A binder for the copper chaperone CopZ from Halogranum faced a surface of mixed chemistry. The site joined two helices and their neighboring loops, and it set long, charged arginines beside small residues and patches of hydrocarbon. Covering such a surface means trading the burial of nonpolar atoms against the cost of taking water away from polar ones.

The target sequence was: MSHRERLTVTAIDCTGCKETILRALQRVDGVQRATVDHLSGTVEVLVDGDVSVGDLRATMERLGYDANP

The starting binder, a nanobody, was: QVQLQESGGGLVQAGGSLRLSCVASGRTSTDALNVWFRQAPGKERKFVAAIDNDGIFYAESVKGRFTISRDNAKNTVHLQMNSLKPEDTAVYYCHSVEYNTNGAYWGKGTQVTVSS

Predicted structure:
């Protein structure tokens, strides 16, 4: 079952960081689609039912960003 | 375990150049994203530049002035910083994120100070 997860990330303020976030999120098993709005800091991810918001937060933290649902 | 060590920071006049290096030791992966972040006093850590096997990415504020490169044979990532401005003053951190493991590593940072 697919569902959407949303994270807010405060340190996204450029196109380059958006691209690195998208690249990393798309490599997470079960991620179908990801979008990043670097002006608002909003990350939205369409995922399979096995992927939790906690998994996505861990990915963002590994990239060096603090992320909150 | 991977350890990252930055070097090449220092004091430079506006308009000058510095070259930062980040050397990785330990068991490293070439399928990784290498990132430079910087943090000015009292501010949040900000993305500067990144490189992986497929691409190179820059913050708009440094595009055209900074160049990231990677020498996989030496496990080293470089940041060439030209046309430096006082607003580039920060601690620069090297970060490595392995795509195929849970590995993520930070250096201790190197100070860059640009005087006007």

All structures were models, and every gain, loss or tie in binding was computed rather than measured. Residues are numbered sequentially along each chain, not by an antibody scheme, and every mutation belongs to the binder.

In the starting model, the binder's CDR1 and CDR2 met the target helix bearing T20, R23 and R27, while CDR3 reached from that helix to target R62 and L63. Framework residues covered the loops around target C14 and G64.

The first trial, V97Q, replaced a CDR3 valine that rested against target R62 and L63. The predicted effect on binding was strongly detrimental, and no reliable complex emerged. Glutamine probably brought a polar amide into a greasy spot that offered little compensation for lost water.

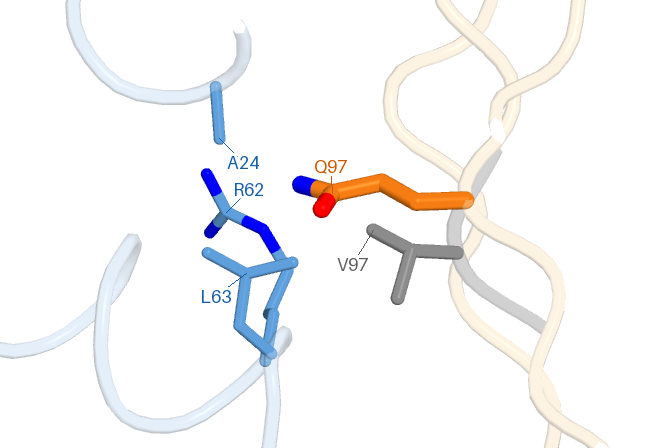
V97Q beside target A24, R62 and L63, with the old side chain gray, the new one orange and target residues blue. Each close-up shows one of several predicted models, with close polar atoms joined by dashes; some don't hold up in repeat predictions, and the text doesn't count them.

G55R changed a CDR2 glycine that only grazed target R23. In the predictions, the variant seemed to bind far less strongly than the starting design. Its placement was uncertain, but a bulky cation beside R23 may have caused crowding or repulsion, and the loop may have needed glycine's flexibility.

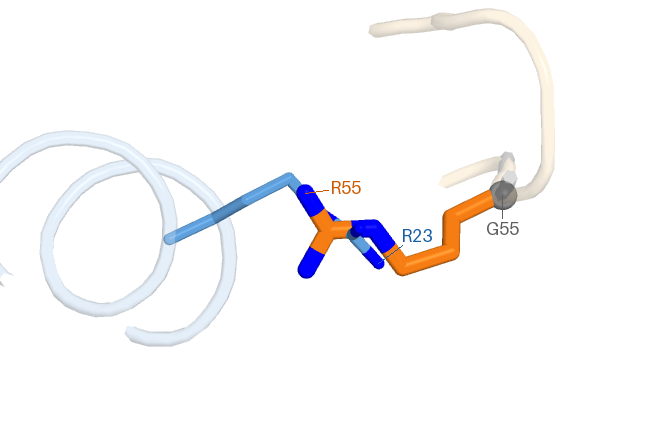
G55R near target R23, with the variant laid onto the earlier design's pose.

The next trial was D52E/Y99D/G103H. In CDR2, D52 formed a salt bridge with target R23; in CDR3, Y99 lay against target R23 and R27, and G103 brushed target R62. Edited in this way, the binder was expected to bind much less strongly. With no dependable structure and three simultaneous changes, the loss could not be assigned to one of them.

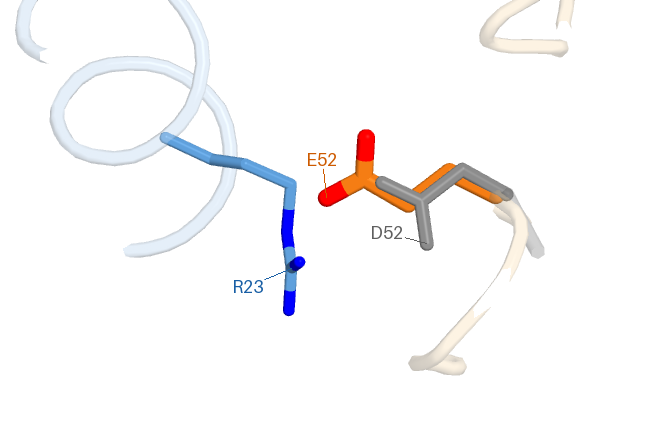
D52E near target R23, with the variant superposed on the earlier design's pose.

T101I altered a CDR3 residue whose backbone hydrogen-bonded to target R62. Here the prediction was for looser binding. Isoleucine made only a glancing contact with R62, and binder E60 lost its bond to the backbone of target T15. Since the bond at 101 had come from the main chain, the substitution may have acted by shifting the loop.

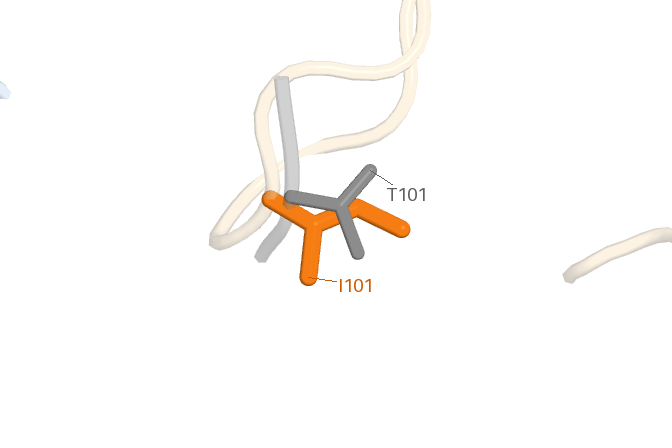
T101I, with no target residue close enough to be drawn.

V97F exchanged the valine against target R62 and L63 for an aromatic ring. The variant was predicted to bind better, and it became the best design so far. Phenylalanine kept both neighbors and also reached target A24 and T59, presumably burying more nonpolar surface between the two helices.

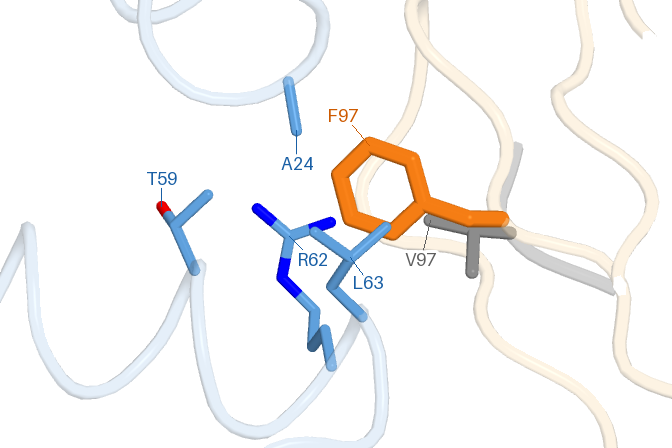
V97F among target A24, T59, R62 and L63.

D31G/Y58M/Y99R involved all three CDRs. D31 had a salt bridge to target R27, Y58 skimmed target C14 and G16, and Y99 leaned on target R23 and R27. With these mutations, the modelled binder engaged the target far less readily. G31 held R27 only through its backbone, while M58 and R99 scarcely met the target. Removing an anion and adding a cation near R27 was a plausible cause, though neither change was tested alone.

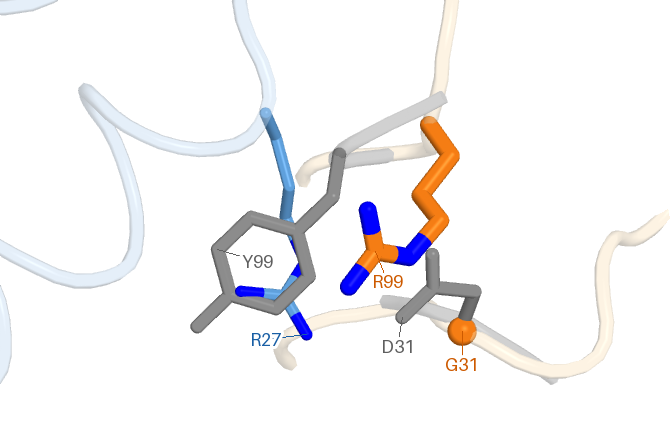
Y99R and D31G around target R27, with the old binder laid onto the new pose.

In F57S/F97A/N102T, the mutations fell on a CDR2 ring covering target G16, E19, T20 and R23, the CDR3 ring between the helices, and an asparagine now only lightly touching target R62. The computed effect on binding was detrimental. S57 retained only G16, and A97 hardly reached R62 and L63, although the backbone of T102 bonded to R62. The loss of two large packing surfaces offered a possible explanation.

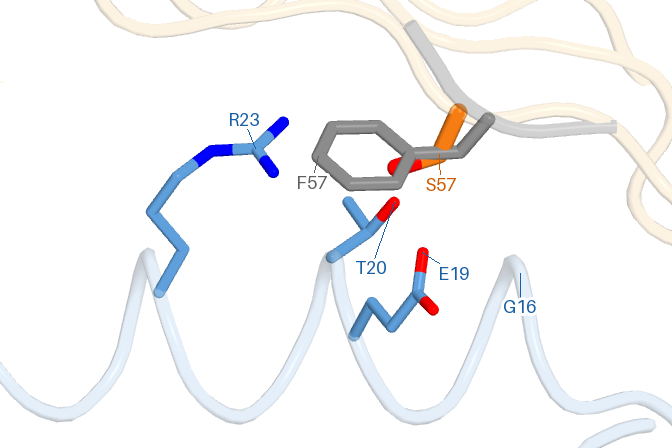
F57S with target G16, E19, T20 and R23.

Y99P put proline in place of the tyrosine lying on target R23 and R27. This variant appeared, by prediction, to bind much less strongly than the best design so far. Proline touched R27 but not R23, and binder E60 lost its contacts with target C14 and T15. A smaller surface and a constrained backbone may both have contributed.

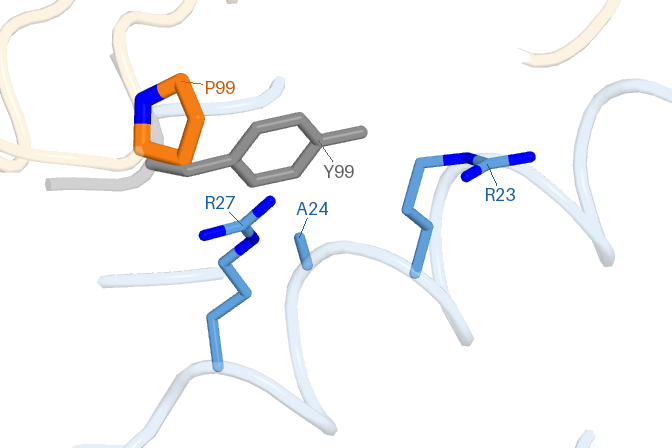
Y99P with target R23, A24 and R27.

N102W enlarged the CDR3 residue at the fringe of target R62. A binder so edited was expected to bind less strongly. Tryptophan packed against target V28 and T59 and made a backbone bond to R62, but binder F97 lost target A24 and binder D52 no longer packed on target R23. The new contacts apparently came at the expense of existing ones.

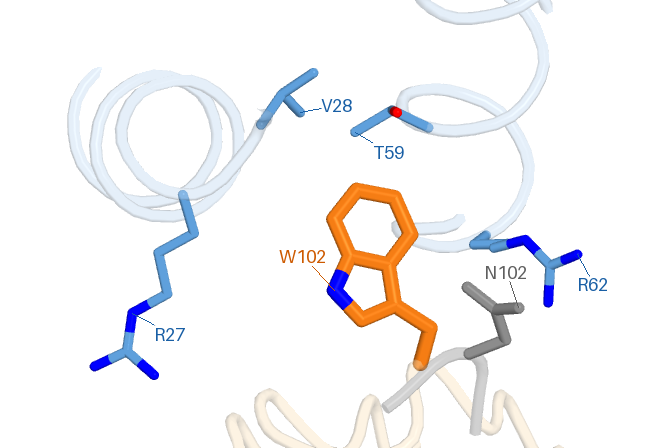
N102W with target R27, V28, T59 and R62.

F57S was then tried alone, removing the ring from target G16, E19, T20 and R23. Predicted binding was about as tight as that of the best design so far, and the mutation was not kept. Serine stayed against G16 and hydrogen-bonded to E19 and R23, while binder A50 settled on T20 and binder D54 lost its salt bridge to R23. Polar bonds could evidently substitute for the ring, which pointed to F97A, N102T or the combination as the source of the earlier loss.

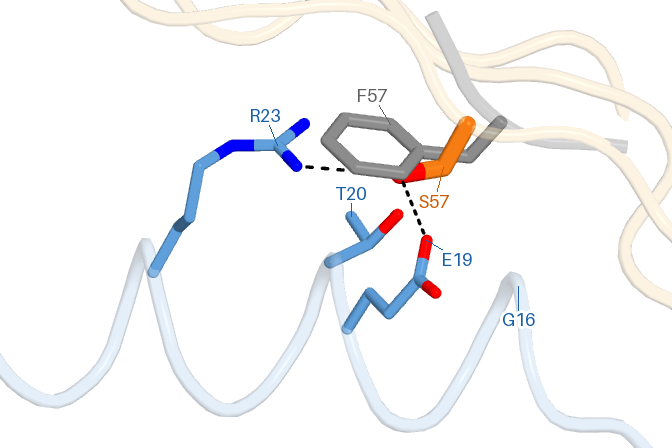
F57S alone, with target G16, E19, T20 and R23.

G55D/F57V/Y99W changed the glycine beside target R23, the ring spanning target G16 to R23, and the tyrosine on target R23 and R27. The variant was predicted to bind far worse. D55 found no lasting partner, V57 touched target C14 and G16, and W99 spread over target T20, R23, A24 and R27. Binder D31 and K46 lost their salt bridges to target R27 and D13, and binder R45 gained one to target D66. The interface seemed to have shifted, with no single mutation clearly responsible.

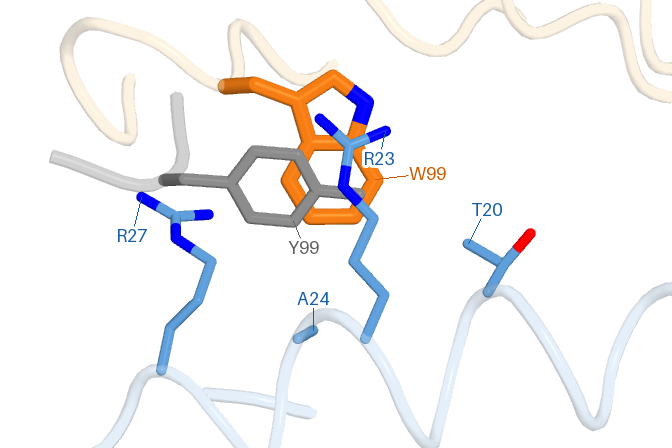
Y99W with target T20, R23, A24 and R27.

Y99D, on its own, placed an acid where tyrosine had packed against target R23 and R27. The modelled binder now bound less readily. Despite the nearby arginines, aspartate made no persistent target contact, and binder D54 lost its salt bridge to R23. Complementary charge was apparently a poor substitute for a ring that could reach them.

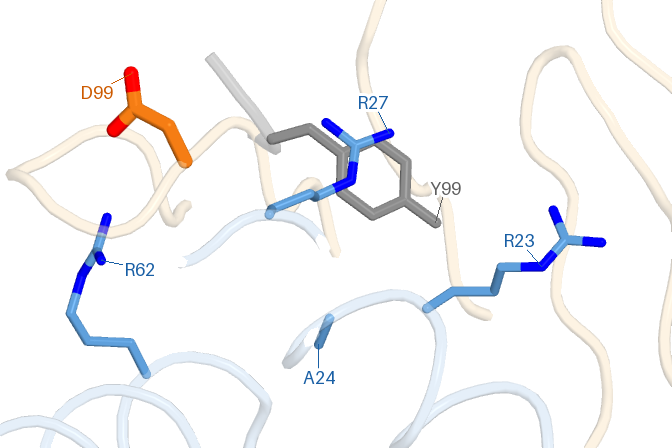
Y99D with target R23, A24, R27 and R62.

F57N gave an amide to the position whose ring covered target G16, E19, T20 and R23. The predicted effect on binding was favorable, and this variant became the best design so far. Asparagine packed on G16 and T20 and hydrogen-bonded to E19, T20 and R23. The backbone of binder G55 also bonded to R23, although binder D54 lost its bridge and binder F97 left target A24. Longer than serine, and both donor and acceptor, asparagine probably matched this polar helix face more fully.

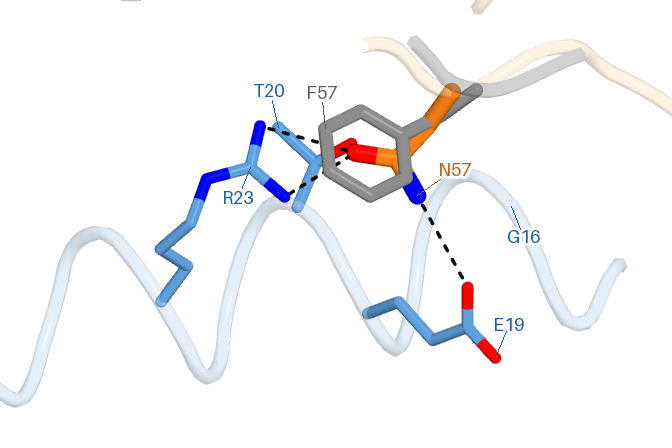
F57N with target G16, E19, T20 and R23.

Y99N made a similar exchange at the tyrosine, which now rested on target A24 and R27. By computation, this variant seemed to bind far less strongly than the best design so far. Asparagine kept only R27. Binder D52 gained a salt bridge to R27, but binder N57 lost its bond to target E19 and binder F37 left target G64. The tyrosine may have helped to seat the whole interface.

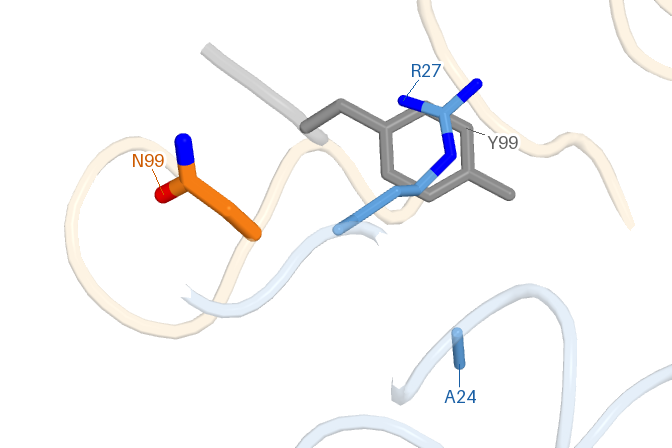
Y99N with target A24 and R27.

D54E/Y58R/F97Q combined changes to two marginal CDR2 residues, D54 near target R23 and R27 and Y58 near target C14 and G16, with replacement of the ring on target R62 and L63. So edited, the binder was expected to bind much less strongly, and it could not be placed with confidence. Glutamine at 97 was a reasonable suspect, given the earlier V97Q result, but the other mutations may have contributed.

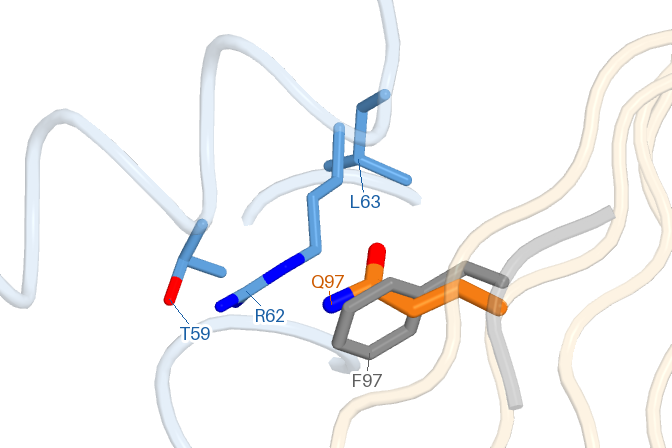
F97Q with target T59, R62 and L63.

Y99E offered a longer acid in place of the tyrosine on target A24 and R27. The prediction was for far looser binding, with no trustworthy binding geometry. As with aspartate, the charge presumably failed to repay the loss of aromatic packing.

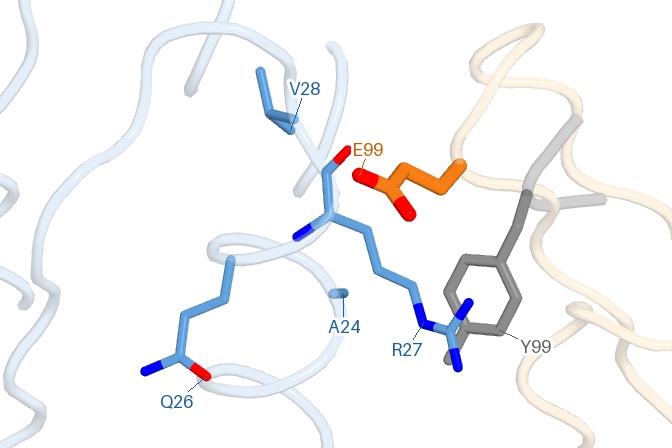
Y99E with target A24, Q26, R27 and V28.

N34D/F97L/N102Q changed a CDR1 asparagine with no stable target contact, the ring on target R62 and L63, and the asparagine skirting R62. The variant was predicted to bind better and became the best design so far. D34 still had no steady partner, L97 lightly touched R62 and L63, and Q102 grazed target R27, V28 and R62. Elsewhere, binder E44, K46 and H95 gained packing on target T10, D13 and G64, respectively. The mutated residues' own contacts did not explain the gain, which may have reflected better overall seating and could be credited only to the set.

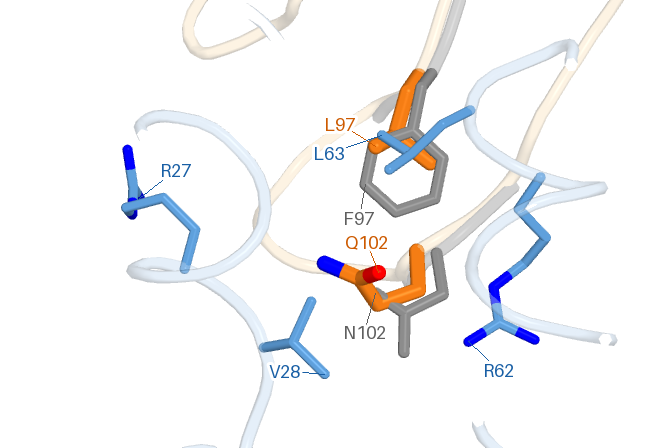
F97L and N102Q with target R27, V28, R62 and L63.

Y58H replaced a CDR2 tyrosine that only just reached target G16. The modelled binder bound about as before, and the mutation was not carried forward. Histidine made the same faint contact, suggesting that this position contributed little directly.

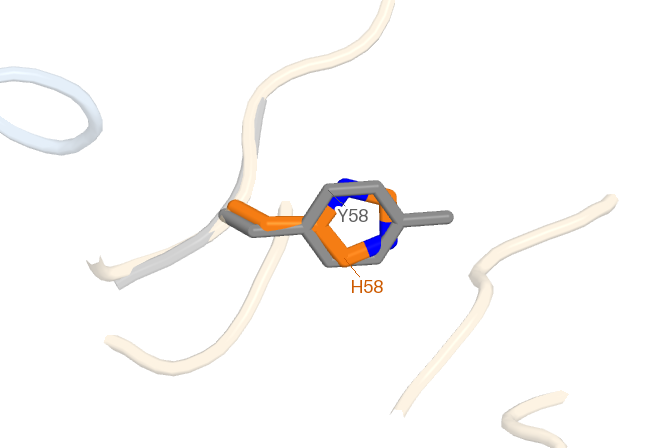
Y58H, with no target residue near enough to be shown.

The best design overall carried N34D/F57N/V97L/N102Q relative to the start. It was predicted to bind far better than the starting nanobody, with a confidently modelled interface.

Its sequence was: QVQLQESGGGLVQAGGSLRLSCVASGRTSTDALDVWFRQAPGKERKFVAAIDNDGINYAESVKGRFTISRDNAKNTVHLQMNSLKPEDTAVYYCHSLEYNTQGAYWGKGTQVTVSS

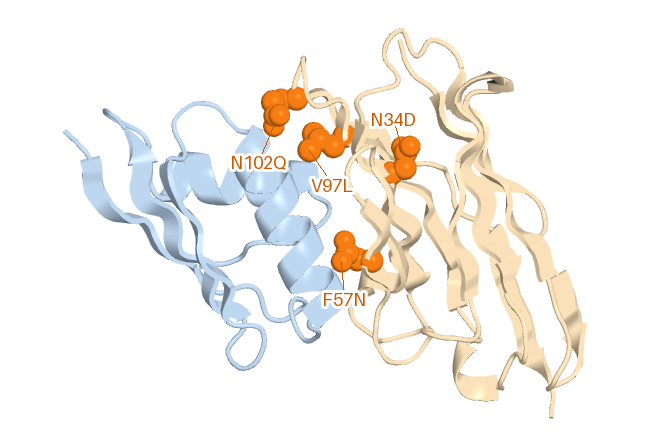
The whole final complex, with the target pale blue, the binder pale orange and side chains that differ from the start as orange spheres.

Taken together, the predictions favored different chemistry on neighboring parts of CopZ. At binder position 57 they preferred asparagine, bonding to target E19, T20 and R23. At 97, beside target R62 and L63, they favored a nonpolar side chain, either phenylalanine or, together with D34 and Q102, leucine. At 99 they favored tyrosine against target A24 and R27, since every variant that replaced it fared worse.

Around these positions, the favored design retained salt bridges from binder D31, D52 and K46 to target R27, R23 and D13, and a backbone bond from binder G55 to R23. Its framework supplied aromatic cover, with F47 on target C14, G16, C17 and T20 and with F37 and W106 on target G64, although these residues were never varied. The predictions argued against glutamine at 97, arginine at 55, isoleucine at 101, tryptophan at 102, and giving up the ring at 99 for proline, an amide or an acid, however inviting the nearby arginines made a negative charge appear.